The target is the Holliday junction branch migration complex subunit RuvB from Bacteroidota, and the sequence used here may represent only one domain of the protein.

Target sequence: MEEDFDIRDNQLTNKEREYENALRPLSFNDFSGQDKVVDNLRIFVKAARLRGEALDHVLLHGPPGLGKTTLSNIIANELGVGFKVTSGPVLDKPGDLAGVLTSLEPNDVLFIDEIHRLSPVVEEYLYSAMEDYRIDIMIDKGPSARSIQIDLSPFTLVGATTRSGLLTAPLRARFGINLHLEYYDDDILSNIIRRSAVYWMCHVLFRLQERLRPEVEAHLVLRMPYYAVFVILLK

Starting sequence of the 78-residue minibinder: SEERVRELLRIIANSEDEDEVPRAIKELGNIAYEGDIEATIERAERMIEEAEREGDAKAVKNLKNARKILWFVQALKS

Here is the predicted structure of the unmutated complex.
């Protein structure tokens, strides 16, 4: 079943990703503090799964640091599809835009952070990509002008912005699901901090596991509840 | 450079590494955008013809996809 874990630092990039996947992919149940948002998303995701289609495009707006990227990853996990991450400024580089679009597999989720920062040219190509999963290009202008079509796999674009008003009206209109994320209260923030700490702690302890003496490990299990979860999942 | 363009197109045509091809496309697109996109397209077209003569269907398919991407980059440049 499982993958061998390699706990060496930077050499852990692929194995850290594999380990994170083996810990149980994040689900809607793991996302704290946005119950109304999550409940709405469960309905849309269930509908998309039943039809075997890409989820409608999702706009997430709200202050920074509210877990928009994490929620987007959760959406992909719940759909059982791939997850690609980029940002508005990155897509101003034509090679980066081309690289992202050619890497999409059917029904993948593409997350674009700071989507309001897309250039007008990229934005216009994105309109047909979102509507038709196709990019139409005109080659030449004279009598030899012709159009070509680049077909894309169906995908779900998840856009993130601090405020939806920063988007142009045409782009905003192409998002079928619009969700507002709000600041967390103290209890919710505490849970988010604990989950982030558990995630990092699992990385650290996995890297150190083979060097822990049994008495040290037993102490960690008793004092750090999330270490017990790590030990159980690793074994 | 023209040598780097040839190397990237060779990688796109022949590599079986799923991660290497998208990275090569990213780098090729950026080089072509900042440089001579028409010459880059011409290089790709010559390599398509060579692959067709050799009957290398995989290379032909991959290079034609790269050419579509270069046409997209050309459109973004204009």
């Amino acid at each position: 079943m499982e993958e061998d874990f390699d706990i060496r630092d930077n050499q852990l990039t692929n194995k850290e990703r594999e380990y994170e996947n083996a810990l149980r992919p994040l689900s809607f149940n793991d996302f704290s503090g946005q119950d109304k948002v999550v409940d709405n998303l469960r309905i849309f995701v269930k509908a998309a799964r039943l039809r075997g289609e890409a989820l409608d495009h999702v706009l997430l707006h709200g202050p920074p640091g509210l877990g928009k990227t994490t929620l987007s990853n959760i959406i992909a996990n719940e759909l059982g599809v791939g997850f690609k991450v980029t940002s508005g400024p990155v897509l101003d580089k034509p090679g980066d835009l081309a690289g992202v679009l050619t890497s999409l597999e059917p029904n993948d989720v593409l997350f674009i952070d700071e989507i309001h920062r897309l250039s007008p040219v990229v934005e216009e190509y994105l309109y047909s990509a979102m509507e038709d999963y196709r990019i139409d290009i005109m080659i030449d202008k004279g009598p030899s002008a012709r159009s070509i079509q680049i077909d894309l796999s169906p995908f779900t674009l998840v856009g993130a912005t601090t405020r939806s008003g920063l988007l142009t009206a045409p782009l905003r209109a192409r998002f079928g699901i619009n969700l507002h994320l709000e600041y967390y209260d103290d209890d919710i923030l505490s849970n988010i901090i604990r989950r982030s700490a558990v995630y990092w702690m699992c990385h650290v302890l996995f890297r150190l596991q083979e060097r822990l003496r049994p008495e040290v490990e037993a102490h960690l299990v008793l004092r750090m509840p999330y270490y017990a979860v790590f030990v159980i999942l690793l074994k | 450079s023209e040598e780097r363009v040839r190397e990237l197109l060779r990688i796109i045509a022949n590599s079986e590494d799923e991660d290497e091809v998208p990275r090569a496309i990213k780098e090729l697109g950026n080089i072509a955008y900042e440089g001579d996109i028409e010459a880059t397209i011409e290089r790709a077209e010559r390599m398509i013809e060579e692959a067709e003569r050799e009957g290398d269907a995989k290379a032909v398919k991959n290079l034609k996809n790269a050419r579509k991407i270069l046409w997209f980059v050309q459109a973004l440049k204009s």

The site on the target has a helical side and a strand side. The helical side runs from Pro94 through Gly95, Asp96 and Ala98 to Ser103, with Tyr125 nearby, while the strands present Ile135, Ile137, Ile139, Ile148 and Ile150. Helix 2 of the binder meets the helical side, and helix 4 spans both. All structures and effects described here come from computational predictions assessed at the interface, and none has been measured. Each candidate is compared with the parent sequence, meaning the best design up to that point.

The first candidate carries p.Ile69Ala in helix 4, where the binder's isoleucine rests against target Ala98 and Thr102. The substitution is predicted to be strongly beneficial. Alanine keeps both partners, but contacts shift elsewhere. Binder Lys26 gives up its contact with target Gly95 and its salt bridge to Asp96 while reaching Gly99 and Val100, binder Lys61 gains a salt bridge to target Glu105, and binder Phe72 leaves target Ile150. A smaller side chain probably lets the binder settle more comfortably against the target helix. Ala69 becomes part of the parent sequence.

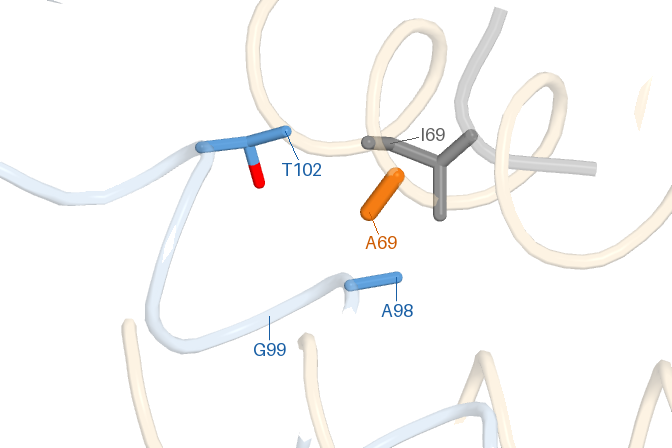
Binder substitution p.Ile69Ala, with the old side chain in gray, the new one in orange, and target Ala98, Gly99 and Thr102 in blue. Only one of the repeated predictions is pictured each time, with dashes for its possible hydrogen bonds; a bond that most other predictions lack is treated as absent in the text.

Further along helix 4, p.Leu76Met replaces a leucine that contacts target Pro94, Leu97 and Tyr125. The predicted effect is neutral, and the parent sequence keeps its leucine. Methionine reaches the same residues, which suggests that this nonpolar patch accepts either of these similarly sized hydrophobic side chains.

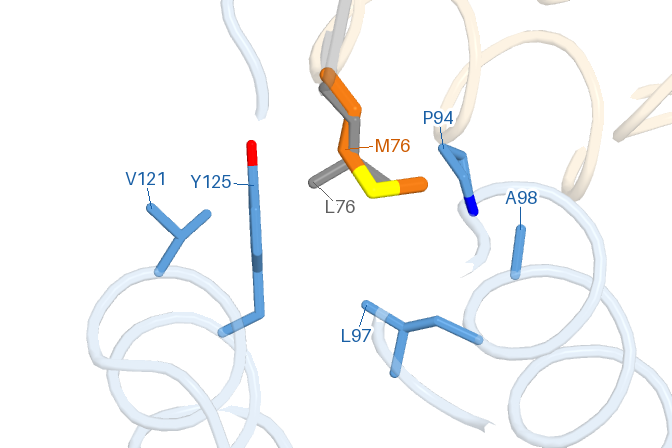
Substitution p.Leu76Met beside target Pro94, Leu97, Ala98, Val121 and Tyr125.

In helix 2, p.Lys26Thr shortens a lysine that lies along target Asp96, Gly99 and Val100. This candidate is predicted to be deleterious and is set aside. Threonine retains only the contact with Asp96, presumably because its short, branched side chain cannot follow the target helix as far as the methylene groups of lysine do.

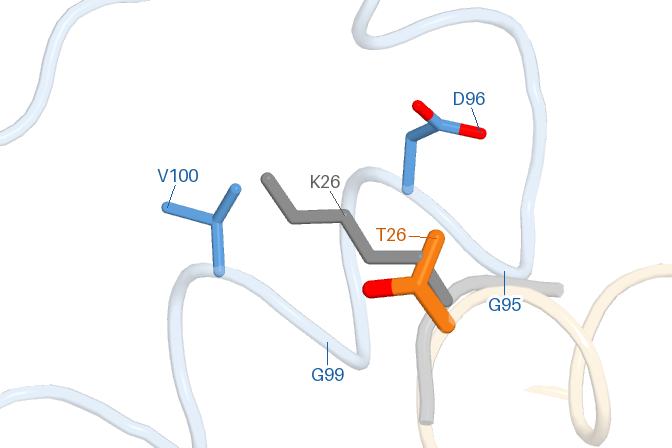
Substitution p.Lys26Thr with target Gly95, Asp96, Gly99 and Val100.

The neighbouring binder residue, Ile25, only grazes target Gly99 and Ser103 in the parent sequence, and p.Ile25Phe puts an aromatic ring in its place. The change is predicted to be strongly deleterious. The complex can no longer be modelled with confidence, so no new contacts can be assigned. The ring may need more room than this position offers, although the light contacts of isoleucine do not themselves explain so large an effect.

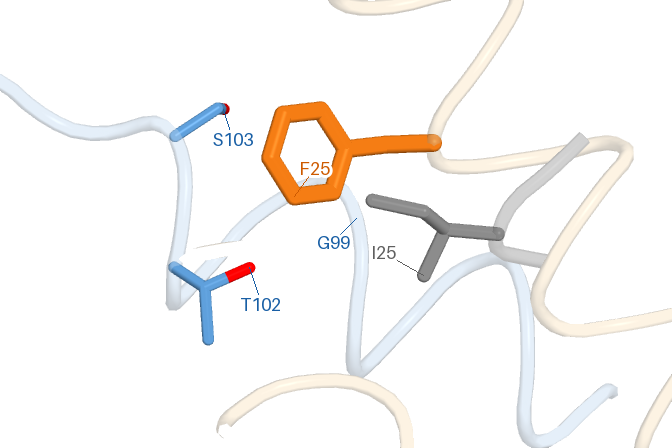
Substitution p.Ile25Phe near target Gly99, Thr102 and Ser103.

With p.Tyr33Leu, the helix 2 tyrosine that sits against target Pro94 becomes aliphatic. A strongly deleterious effect is predicted, and the placement of the binder becomes uncertain. Aromatic rings often stack favourably on proline, and leucine may lack the flat face and the reach needed to cover Pro94 in the same way.

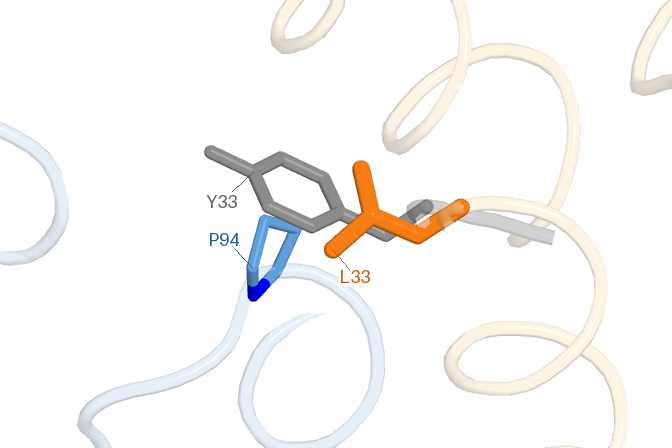
Substitution p.Tyr33Leu and target Pro94.

Another candidate at binder position 26, p.Lys26Asn, places a short amide where lysine contacts target Asp96, Gly99 and Val100. It is predicted to be strongly deleterious. Like threonine, asparagine touches only Asp96, and here binder Ala69 also loses its contact with target Thr102. Both replacements remove length as well as a positive charge near an aspartate, so either property could underlie the preference for lysine, which stays in the parent sequence.

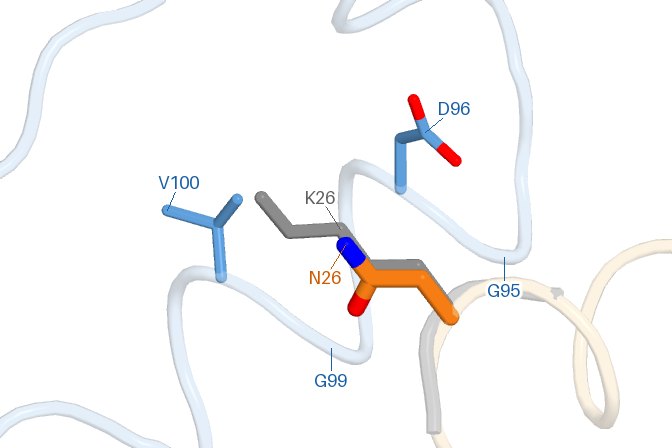
Substitution p.Lys26Asn with target Gly95, Asp96, Gly99 and Val100.

The substitution p.Asn30Met alters a helix 2 asparagine that lies against target Gly95 and forms hydrogen bonds with the Gly95 backbone and with Asp96. The prediction is strongly deleterious, and no reliable arrangement of the complex emerges. The methionine side chain cannot reproduce the hydrogen bonding of an amide, so a likely cause is the loss of a polar anchor near the start of the target helix.

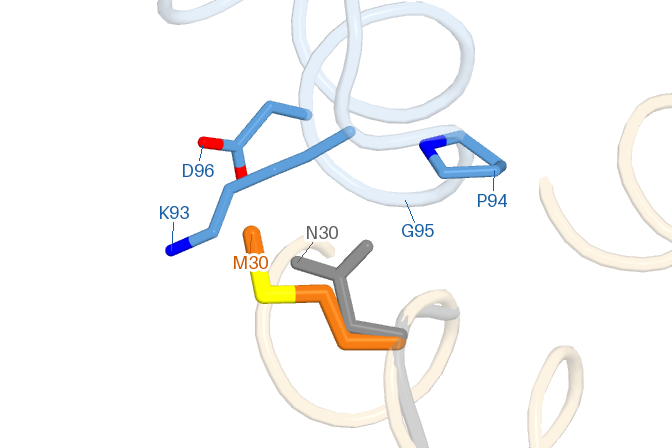
Substitution p.Asn30Met, superimposed on the pose of the parent sequence, with target Lys93, Pro94, Gly95 and Asp96.

Facing the strands, binder Trp71 in helix 4 covers target Ile139 and Ile148, and p.Trp71Lys exchanges it for a flexible, charged residue. This is predicted to be strongly deleterious. The model gives no trustworthy position for the binder, but a narrow chain ending in a charge is plausibly a poor substitute for a broad indole over these isoleucines.

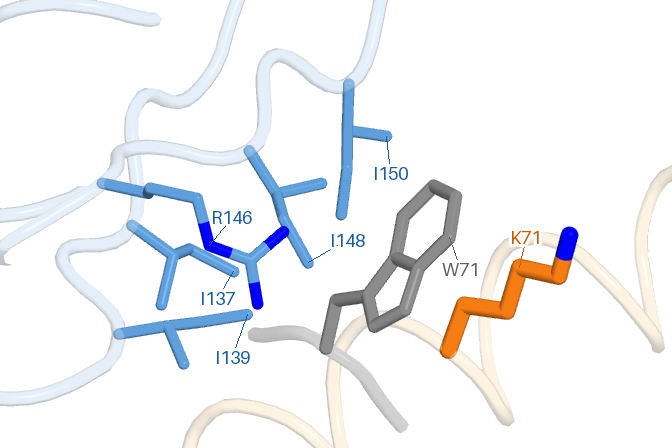
Substitution p.Trp71Lys facing target Ile137, Ile139, Arg146, Ile148 and Ile150.

In p.Trp71Arg, the same tryptophan over target Ile139 and Ile148 gives way to a side chain with a planar guanidinium group. Arginine, too, is predicted to be strongly deleterious. It makes only glancing contact with target Ile137 and Ile150, and binder Gln74 loses its contact with target Ile139. Together, the lysine and arginine candidates suggest that this surface calls for a large nonpolar partner, and Trp71 is retained.

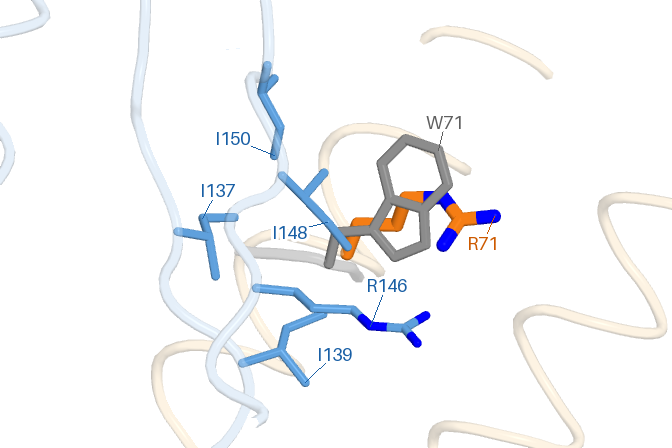
Substitution p.Trp71Arg facing target Ile137, Ile139, Arg146, Ile148 and Ile150.

One turn earlier in helix 4, p.Lys68Val replaces a lysine that touches both sides of the site, at target Thr102 and Ile150. The candidate is predicted to be strongly deleterious, and its interface is too uncertain to describe. Valine may be too short to bridge these residues, and its β-branched shape is also less favourable in a helix.

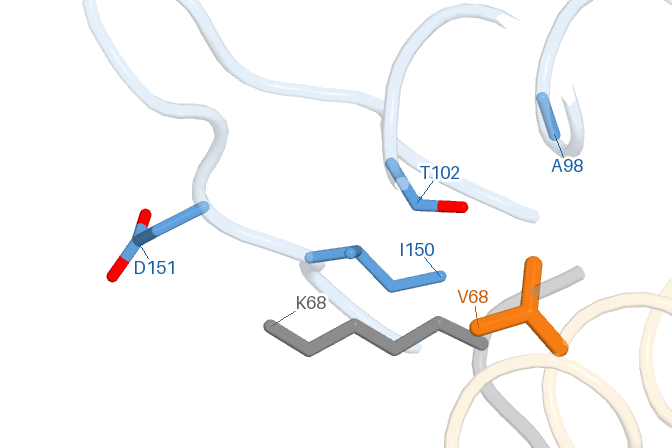
Substitution p.Lys68Val with target Ala98, Thr102, Ile150 and Asp151.

The substitution p.Val73Trp enlarges a helix 4 residue that lightly brushes target Pro94, Gly95 and Ala98. Its predicted effect is strongly deleterious, with no dependable model of the bound state. Light contact need not mean spare room: valine faces the target helix, and an indole there would probably hold the two proteins apart.

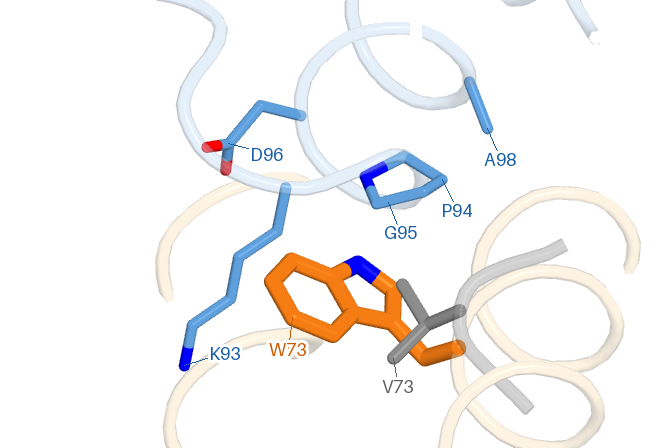
Substitution p.Val73Trp near target Lys93, Pro94, Gly95, Asp96 and Ala98.

At binder position 68, p.Lys68Tyr introduces an aromatic ring where lysine spans target Thr102 and Ile150. This substitution is predicted to be strongly deleterious, and again the binder cannot be placed with confidence. Since both the small valine and the large tyrosine fare poorly, size alone is an unlikely explanation. The flexibility of lysine, its charge, or both may matter, and the parent sequence is unchanged.

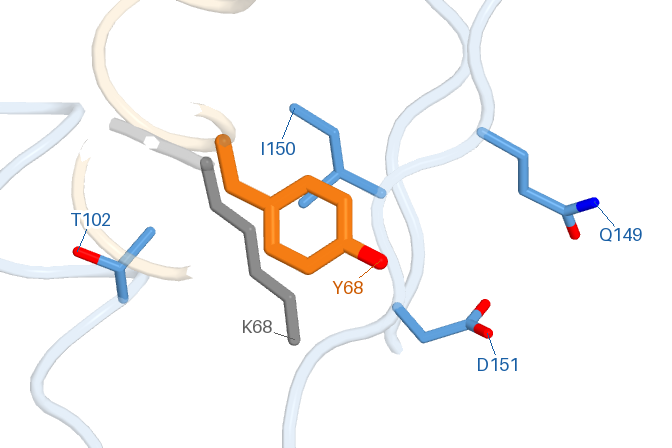
Substitution p.Lys68Tyr with target Thr102, Gln149, Ile150 and Asp151.

Binder Gln74, in helix 4, leans on target Ile139 and becomes aromatic in p.Gln74Tyr. The change is predicted to be neutral and is not carried forward. Tyrosine keeps the contact with Ile139, while binder Lys26 gains one with target Gly95. This position may be open enough to accommodate a ring without drawing much advantage from it.

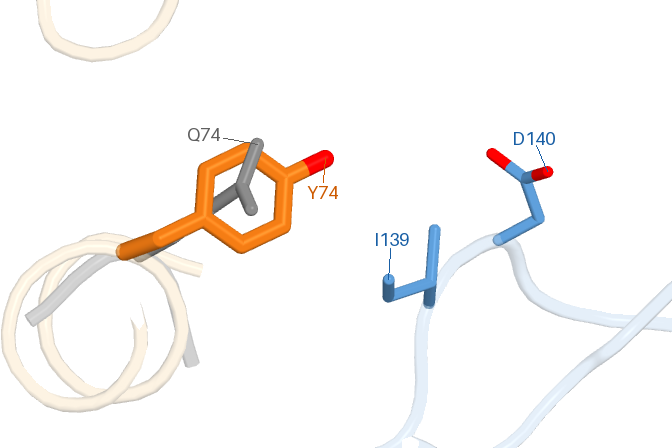
Substitution p.Gln74Tyr beside target Ile139 and Asp140.

At the C-terminus of the binder, p.Ser78Gln lengthens a loop residue that has no consistent contact with the target. The substitution is predicted to be beneficial. Gln78 forms hydrogen bonds with the backbone of target Met138 and Asp140 and rests against Ile139. The longer polar residue appears to reach backbone groups that serine does not engage, and it joins Ala69 in the parent sequence.

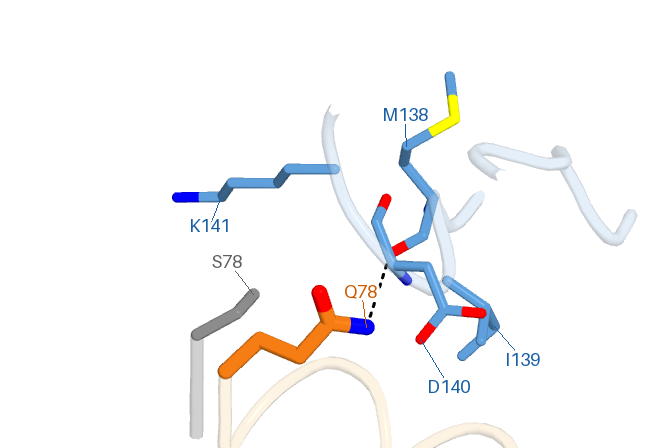
Substitution p.Ser78Gln alongside target Met138, Ile139, Asp140 and Lys141.

In helix 4, p.Phe72Ile replaces a phenylalanine that sits among target Leu97, Ala98, Tyr125 and Ile135. This candidate is predicted to be beneficial, and the substitution is kept. Isoleucine retains Ala98, gives up the other partners and reaches target Ile150. Binder Trp71 now also contacts Ile150, and binder Lys26 gains target Gly95. The smaller hydrophobic residue may allow the surrounding interface to fit more closely, offsetting the contacts that the ring provided.

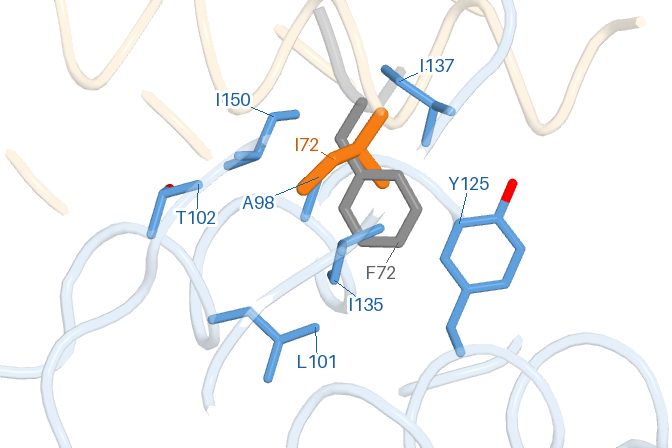
Substitution p.Phe72Ile among target Ala98, Leu101, Thr102, Tyr125, Ile135, Ile137 and Ile150.

The best design overall combines p.Ile69Ala, p.Phe72Ile and p.Ser78Gln. It is predicted to be far better than the starting design, and its interface is modelled with confidence.

Final sequence: SEERVRELLRIIANSEDEDEVPRAIKELGNIAYEGDIEATIERAERMIEEAEREGDAKAVKNLKNARKALWIVQALKQ

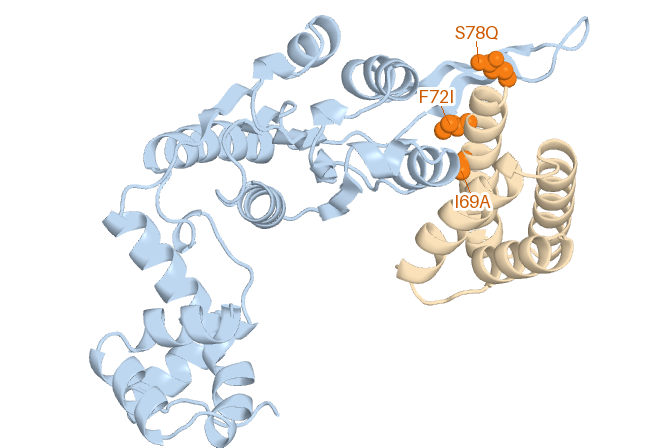
The whole final complex, with the target in pale blue, the binder in pale orange and the side chains that differ from the start as orange spheres.

Against the helical side of this target, the predictions favour a binder whose helix 2 offers a long lysine at position 26 along target Gly95, Asp96, Gly99 and Val100, a hydrogen-bonding asparagine at position 30 for Gly95 and Asp96, and an aromatic tyrosine at position 33 on Pro94. In helix 4, they favour compact nonpolar residues opposite target Ala98, with alanine at position 69 and isoleucine at position 72, and a small valine at position 73 beside Pro94. Binder position 76 accepts leucine or methionine against target Pro94 and Tyr125.

Toward the strands, the predictions favour a lysine at binder position 68 bridging target Thr102 and Ile150, and a tryptophan at position 71 over the target's isoleucines, while position 74 tolerates glutamine or tyrosine. Glutamine is preferred to serine at position 78, although its hydrogen bonds are not among the consistent contacts of the final model and are therefore less certain. The changes to avoid, according to these predictions, are large rings at binder positions 25 and 73, short polar residues at 26, valine or tyrosine at 68, a positive charge in place of Trp71, and loss of the amide at 30 or the ring at 33.